The starting design was an 84-residue minibinder that laid two helices across strands and loops of its target, bacterial 6-carboxy-5,6,7,8-tetrahydropterin synthase.

Target sequence: MYYVRKRLEISAAHQLELSYPSKCTNLHGHNWIITVECRARELNADGMVVDFTKIKELVMDRLDHAVINDVIDCNPTAENIARWIVDTVPNCWRCEVQESEGNVAIYEKD

Starting binder sequence: RSLAEDPNDTPEDVREKFRGFAAFRRKVMRRIRRMGRKYAAENPGDKEELYDAYVKENADSLKGFFENKRARLRRYLAEVRRRQ

Predicted complex (target, then binder):
Amino acid sequence: MYYVRKRLEISAAHQLELSYPSKCTNLHGHNWIITVECRARELNADGMVVDFTKIKELVMDRLDHAVINDVIDCNPTAENIARWIVDTVPNCWRCEVQESEGNVAIYEKD
Amino acid sequence: RSLAEDPNDTPEDVREKFRGFAAFRRKVMRRIRRMGRKYAAENPGDKEELYDAYVKENADSLKGFFENKRARLRRYLAEVRRRQ
């Protein structure tokens, strides 16, 4: 099994829907630290699991300088952002999304 | 190491990041106004007062974030110029 990992930083805003009153339902901005992990049993024709540039493009073109609510179609929690990335990036099996220092969500595909 | 920045960036690459940031701020403000109109329509009370309060609260929530981002870009531009 071959593995690759790419760390990215984005600046993006999100607005959460919560079942209780909270200032988190205001629009907030973060510098998100995203770690994308991909794997494959066989390399492609160029000898890669996936091109690191493609990982960067797929994540940055959609999420950097974005209102994440307009990109993903669910409540844009760090958990749902991580899942969206796993579902978007080829051969991706795990994503870590740090919203802020000490606050990390992880999604891992079986 | 520091921000998600490329060691090969030129000063022009950083100026492009400033333009992208300006576009981002406009996109955020567009959403705030749209959601403010929705808030005013969905709640009892004076529509203008509801709209103005919503827009102010959400813009204030983002003020520090935008100021910090602009400052980071200015520091990065200075760093990139020193590489030249």
């Amino acid at each position: 099994m071959y593995y690759v990992r790419k760390r990215l930083e984005i600046s993006a805003a999100h607005q959460l829907e919560l079942s209780y009153p909270s200032k988190c339902t205001n629009l907030h901005g973060h510098n998100w630290i995203i770690t994308v992990e991909c794997r494959a049993r066989e390399l492609n024709a160029d000898g890669m699991v996936v091109d690191f540039t493609k990982i960067k493009e797929l994540v940055m073109d959609r999420l950097d300088h974005a209102v994440i609510n307009d990109v993903i179609d669910c409540n844009p929690t760090a958990e749902n952002i991580a899942r969206w990335i796993v579902d978007t990036v080829p051969n991706c099996w795990r994503c870590e999304v740090q919203e802020s220092e000490g606050n990390v969500a992880i999604y891992e595909k079986d | 190491r520091s921000l998600a920045e490329d060691p090969n960036d030129t000063p022009e690459d950083v100026r492009e990041k400033f333009r992208g940031f300006a576009a981002f701020r406009r996109k955020v403000m567009r959403r705030i106004r749209r959601m403010g109109r929705k808030y005013a329509a969905e709640n009892p009370g004076d529509k203008e007062e509801l709209y103005d309060a919503y827009v102010k609260e959400n813009a204030d929530s983002l003020k520090g974030f935008f100021e910090n981002k602009r400052a980071r870009l200015r520091r990065y531009l200075a760093e990139v110029r020193r590489r030249q």

All structures and binding effects described here were predicted by computation, and none was measured in an experiment.

On the binder's first helix, F24 rested against target S11, A12, A13, H65 and A66, while R31 and R34 paired with target D70. The second helix followed target residues N26 to N31 and anchored its R72 on target E9. Both helices leaned on the target's L27.

The first variant, R31Y, ranked higher than the start. Tyrosine kept the arginine's hydrogen bond to target Q15 and its packing against L27, V67 and N69, and lay against D70 where there had been a salt bridge. A ring probably suited this partly hydrophobic surface better than a flexible, charged chain. The variant became the running best.

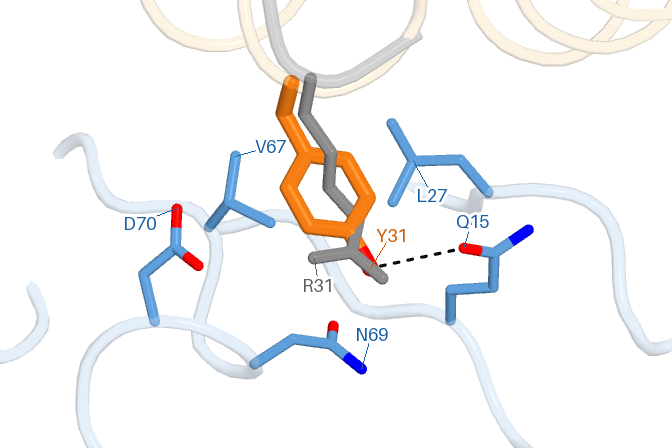
R31Y, with the old side chain in gray, the new one in orange, and target Q15, L27, V67, N69 and D70 in blue. The close-ups each come from a single predicted structure, whose polar contacts are dashed; the text follows the consensus of the predictions, so the two can differ.

R1G left the ranking about level. Glycine gave up packing against target M60 and a salt bridge to D64, while the backbone of binder S2 gained a hydrogen bond to that aspartate. The terminal contacts seemed dispensable or easily offset, and the running best kept R1.

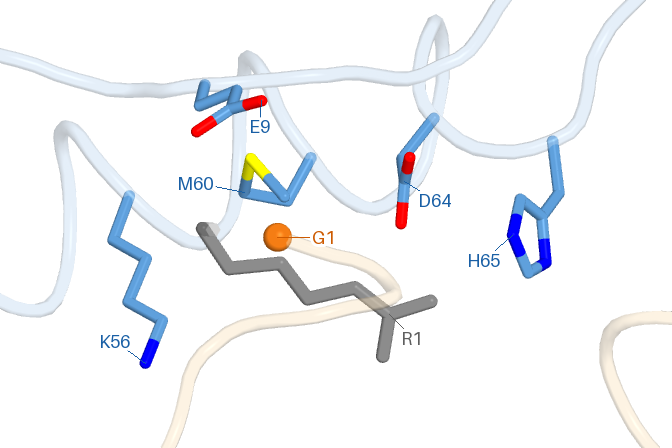
R1G near target M60 and D64.

Y31R with R70E ranked far lower. The restored arginine paired with target D70 but missed Q15, and binder G20 lost its backbone hydrogen bond to target H65. Binder position 70 had no lasting contact in either form, which pointed to the loss of tyrosine, although the charge reversal may have contributed.

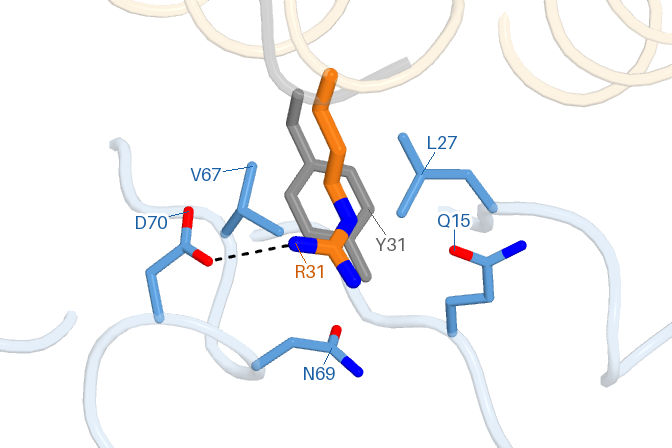
Y31R among target Q15, L27, V67, N69 and D70.

The calculation strongly disfavored F24S with E57L. Serine bonded to the backbone of target H65 but no longer covered S11, A12 and A66. Leucine stayed against target N26 without the glutamate's hydrogen bond. Binder K27 and S61 also lost their bonds to the target backbone, so both helices were affected.

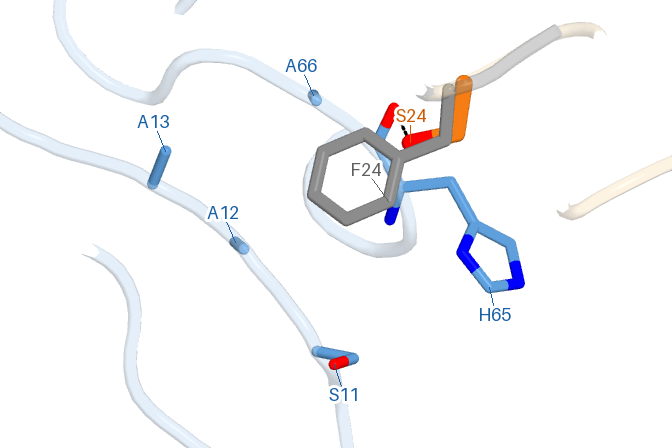
F24S beside target S11, A12, H65 and A66.

R1F with V28Y ranked lower. Where valine had only grazed the target, tyrosine packed in and bonded to the backbone of A13 and A66. However, binder F24 came off target S11 and A12, perhaps crowded by the new ring, and position 1 let go of target M60 and D64.

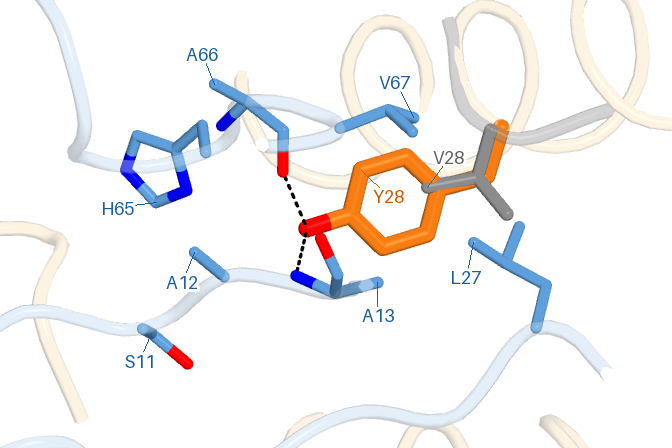
V28Y with target A13, H65, A66 and V67.

The pair F21Y and Y31H was disfavored. Position 21 remained at the fringe of target H65. Histidine preserved the hydrogen bond to target Q15 and most of the packing but fell short of D70, suggesting that the tyrosine's length mattered.

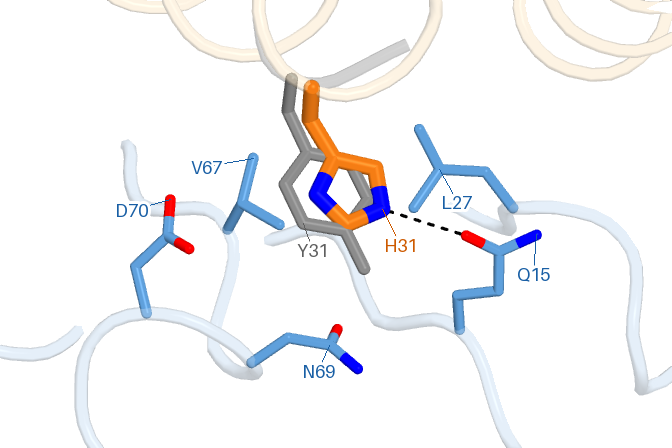
Y31H facing target Q15, L27, V67, N69 and D70.

Combining F21L with L62M produced a design that ranked higher. Methionine retained the leucine's contacts with target L27 and H28 and extended to A13 and G29, plausibly because an unbranched chain could follow the surface. Position 21 still only brushed target H65, though its share could not be separated. Nearby, binder K69 traded packing for a hydrogen bond to target N31, and binder R72 lost its salt bridge. Both replacements were carried forward.

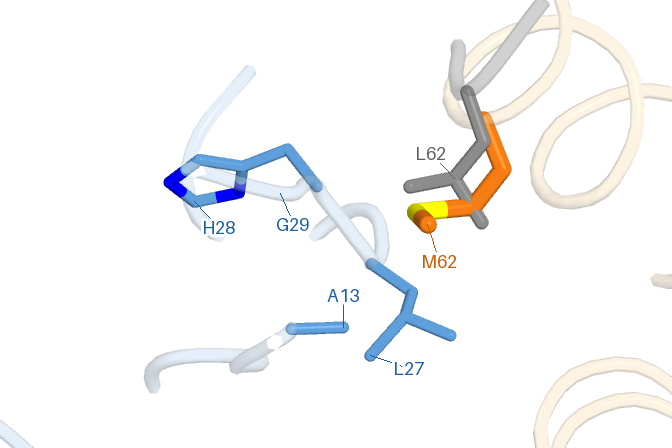
L62M against target A13, L27, H28 and G29.

N58K with S61T ranked lower than this new running best. Both original side chains had bonded to the backbone of target L27, and neither replacement did. Lysine bonded to target N26 instead, while binder E57 lost that partner and binder Y54 lost target Q15. The loop appeared to prefer the exact reach of asparagine and serine.

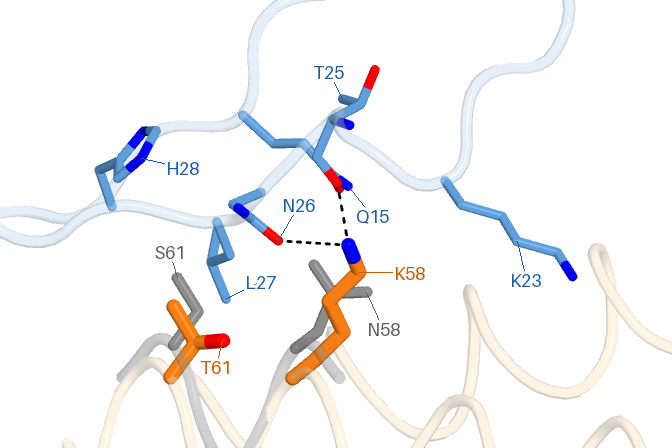
N58K and S61T along target Q15, N26, L27 and H28.

On its own, Y31L ranked far lower. Of the tyrosine's target partners, leucine kept only V67, and the links from binder R34 to target D70 and binder Y54 to target Q15 also went. Hydrophobicity alone was apparently no substitute for a long ring with a polar tip.

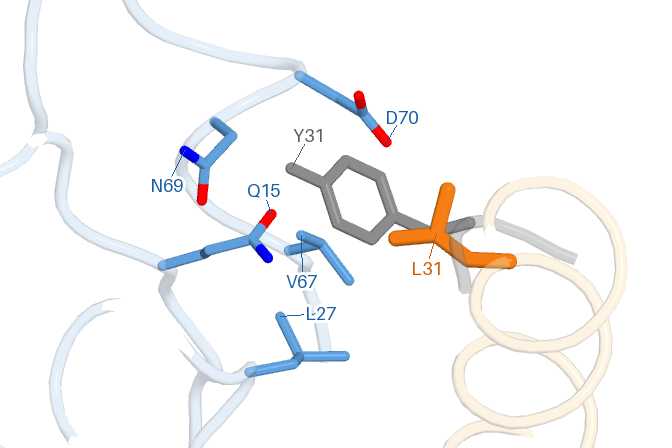
Y31L with target Q15, L27, V67, N69 and D70.

F24Y together with M62W was disfavored by the calculation. Each added a hydrogen bond to the target backbone, tyrosine at A13 and tryptophan at L27. Yet position 24 left target A66, binder Y31 left target D70, and binder E57 left target N26. The extra bulk may have disturbed the surrounding fit.

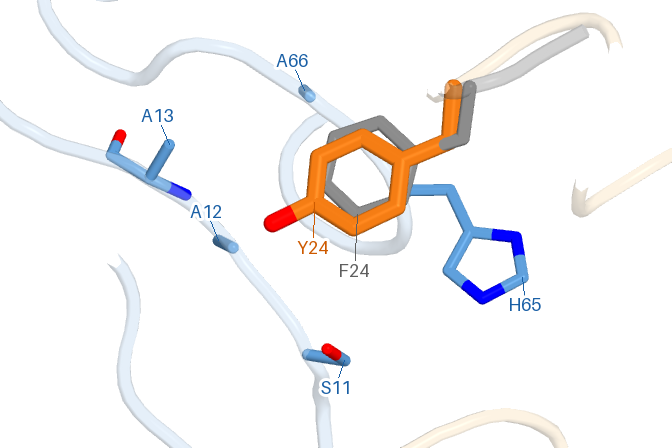
F24Y beside target S11, A12, A13, H65 and A66.

With L21V and K69Q, the design ranked higher. Glutamine bonded to target S11 and N31 just as lysine had, valine stayed marginal to target H65, and binder R72 regained its salt bridge with target E9. A neutral amide may have sat more comfortably beside that arginine, but the contacts did not settle the cause. Both replacements entered the running best.

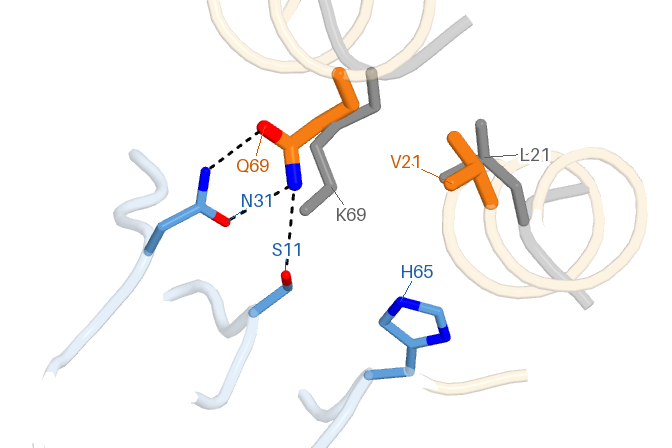
K69Q and L21V with target S11, N31 and H65.

M62F with F65N ranked far lower. Phenylalanine at 62 touched target L27 and G29 but lost A13 and H28. Asparagine at 65 bonded to the backbone of target G29 while giving up H30, and binder Q69 lost its hydrogen bonds. The new polar contact seemed a poor exchange for that packing.

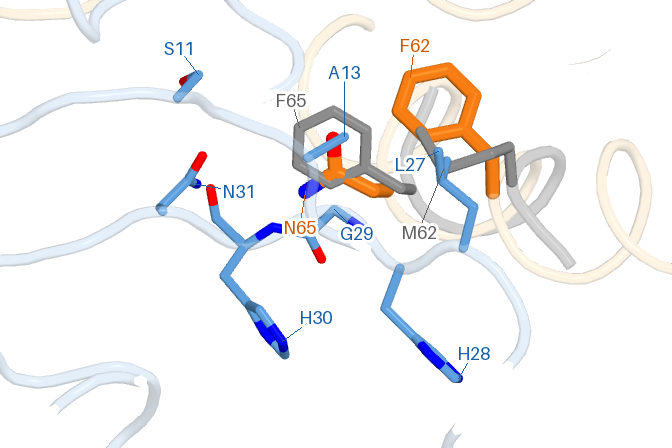
M62F and F65N over target A13 and L27 to H30.

The calculation disfavored S61R with Q69Y. Arginine lay against target N26 without the serine's bond to the L27 backbone. Tyrosine bonded to target H65 in place of S11 and N31. Salt bridges appeared elsewhere but evidently did not compensate, and binder E57 again parted from target N26.

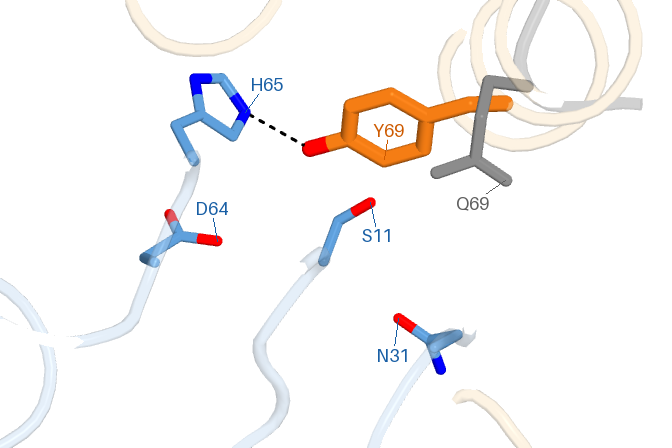
Q69Y near target S11, N31 and H65.

N58M paired with R72Y also ranked lower. Methionine still met target N26, but its side chain could not donate the asparagine's hydrogen bond to the L27 backbone. Tyrosine lost the salt bridge to target E9 and found no stable partner. Either loss could have accounted for the result.

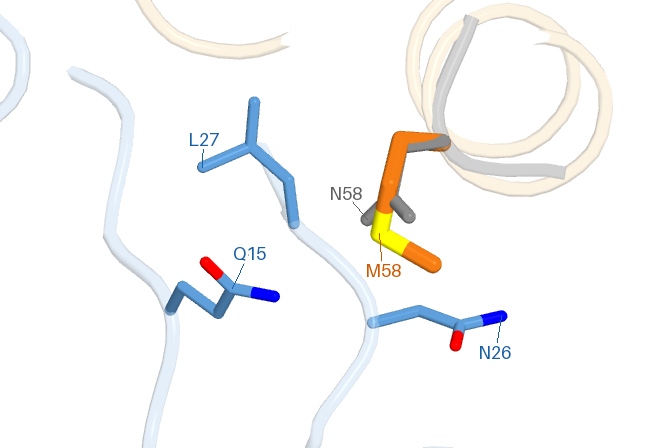
N58M beside target Q15, N26 and L27.

I32R with M62W was strongly disfavored. Arginine largely withdrew from target L27, where isoleucine had offered a hydrophobic partner. Tryptophan again bonded to that residue's backbone, but binder Y31 and Y54 both lost their bonds to target Q15. As before, tryptophan came with disruption nearby, though it was not tested alone.

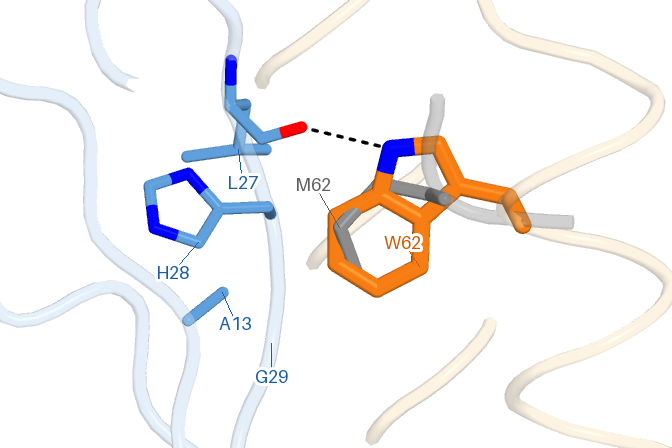
M62W against target A13, L27, H28 and G29.

The variant carrying Y31M and R72A ranked far lower. Methionine reached target V67 and N69 but not Q15, L27 or D70, and alanine could not pair with target E9. Given the result with Y31L, much of the cost probably lay at position 31.

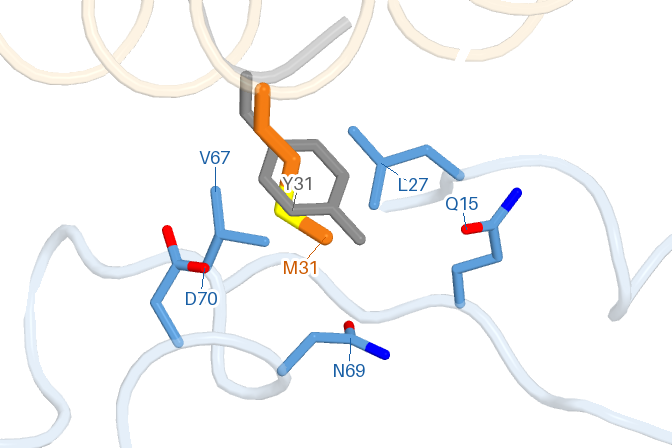
Y31M among target Q15, L27, V67, N69 and D70.

S2Y with V28N ranked lower. Both positions had been peripheral, and now tyrosine rested on target N31 and asparagine on target L27. These gains did not explain the outcome, although placing an unpaired amide against leucine may have carried a penalty.

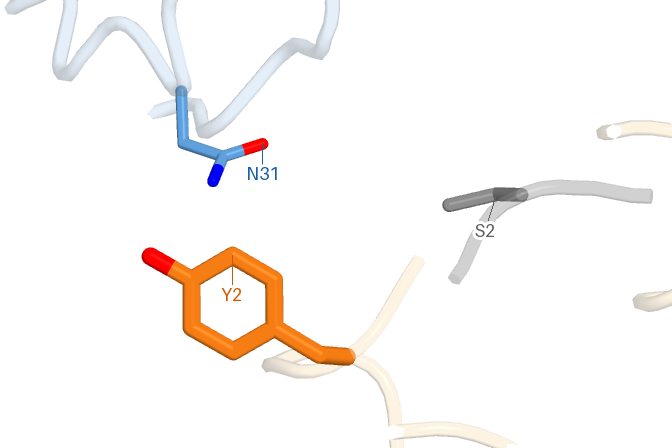
S2Y near target N31, with the old binder laid onto the new pose.

The calculation heavily disfavored Y31G with Y54T. Neither new residue held any lasting contact, so the tyrosines' hydrogen bonds to target Q15 disappeared along with the packing from position 31. Binder M35 came up against Q15, apparently to little benefit.

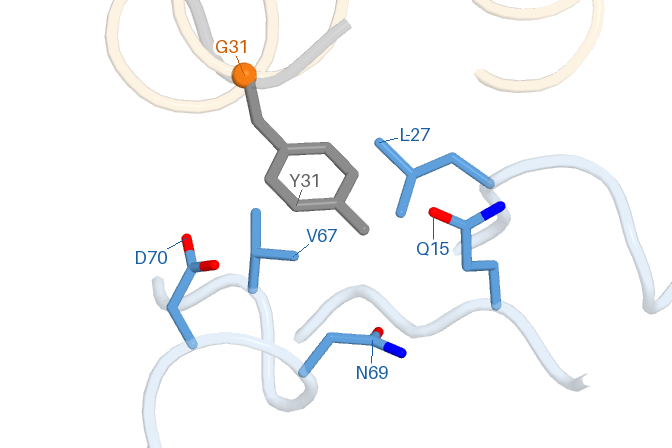
Y31G opposite target Q15, L27, V67, N69 and D70.

K27R ranked about the same as the running best. Arginine made the same hydrogen bond to the backbone of target H65, suggesting that either long, basic donor would serve. Lysine was retained.

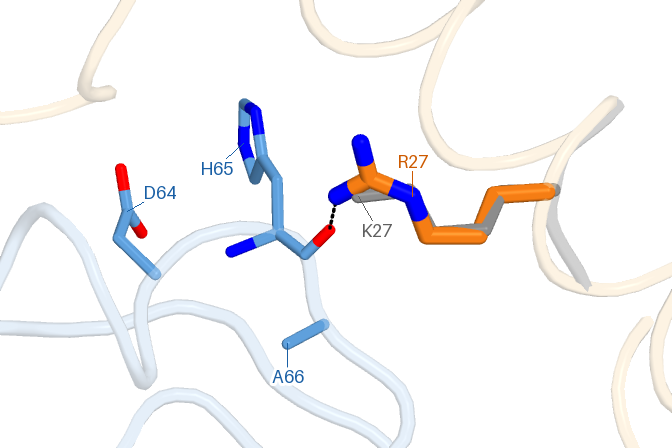
K27R beside target D64, H65 and A66.

The best design overall was the one obtained with L21V and K69Q. It differed from the start by F21V, R31Y, L62M and K69Q, ranked far higher, and had a confidently predicted interface.

Final binder sequence: RSLAEDPNDTPEDVREKFRGVAAFRRKVMRYIRRMGRKYAAENPGDKEELYDAYVKENADSMKGFFENQRARLRRYLAEVRRRQ

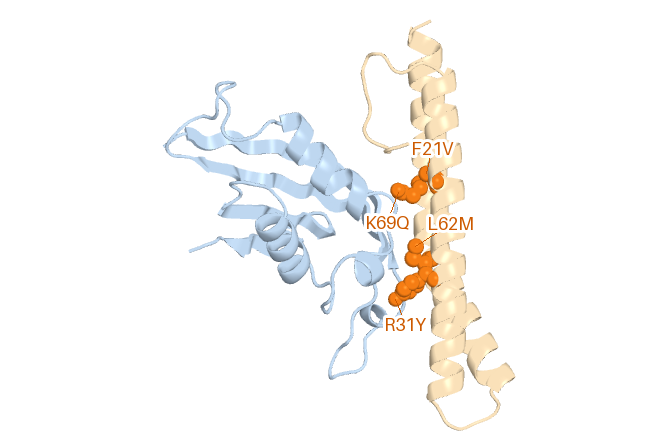
The whole final complex, with the target in pale blue, the binder in pale orange, and side chains that differ from the start as orange spheres.

Against this target, the predictions most clearly favored tyrosine at binder position 31, where it bonded to target Q15 while covering L27, V67, N69 and D70. The remaining preferences came mostly from paired replacements and were less certain. For packing, they favored binder F24 against target A12, H65 and A66, a hydrophobic I32 and a flexible M62 around target L27, and an aromatic F65 over target G29 and H30.

Around that core, the favored binder residues were polar: short N58 and S61 for the target's L27 backbone, Y54 for its Q15, E57 for its N26, and Q69 for its S11 and N31. Binder R34 and R72 met target D70 and E9, and either lysine or arginine served at 27. The predictions argued against shorter or nonaromatic residues at 31, small polar residues at 24 or 65, aromatic bulk at 62, and replacements at 58 or 61 that gave up the backbone bonds. Added contacts were generally not rewarded when they displaced this arrangement.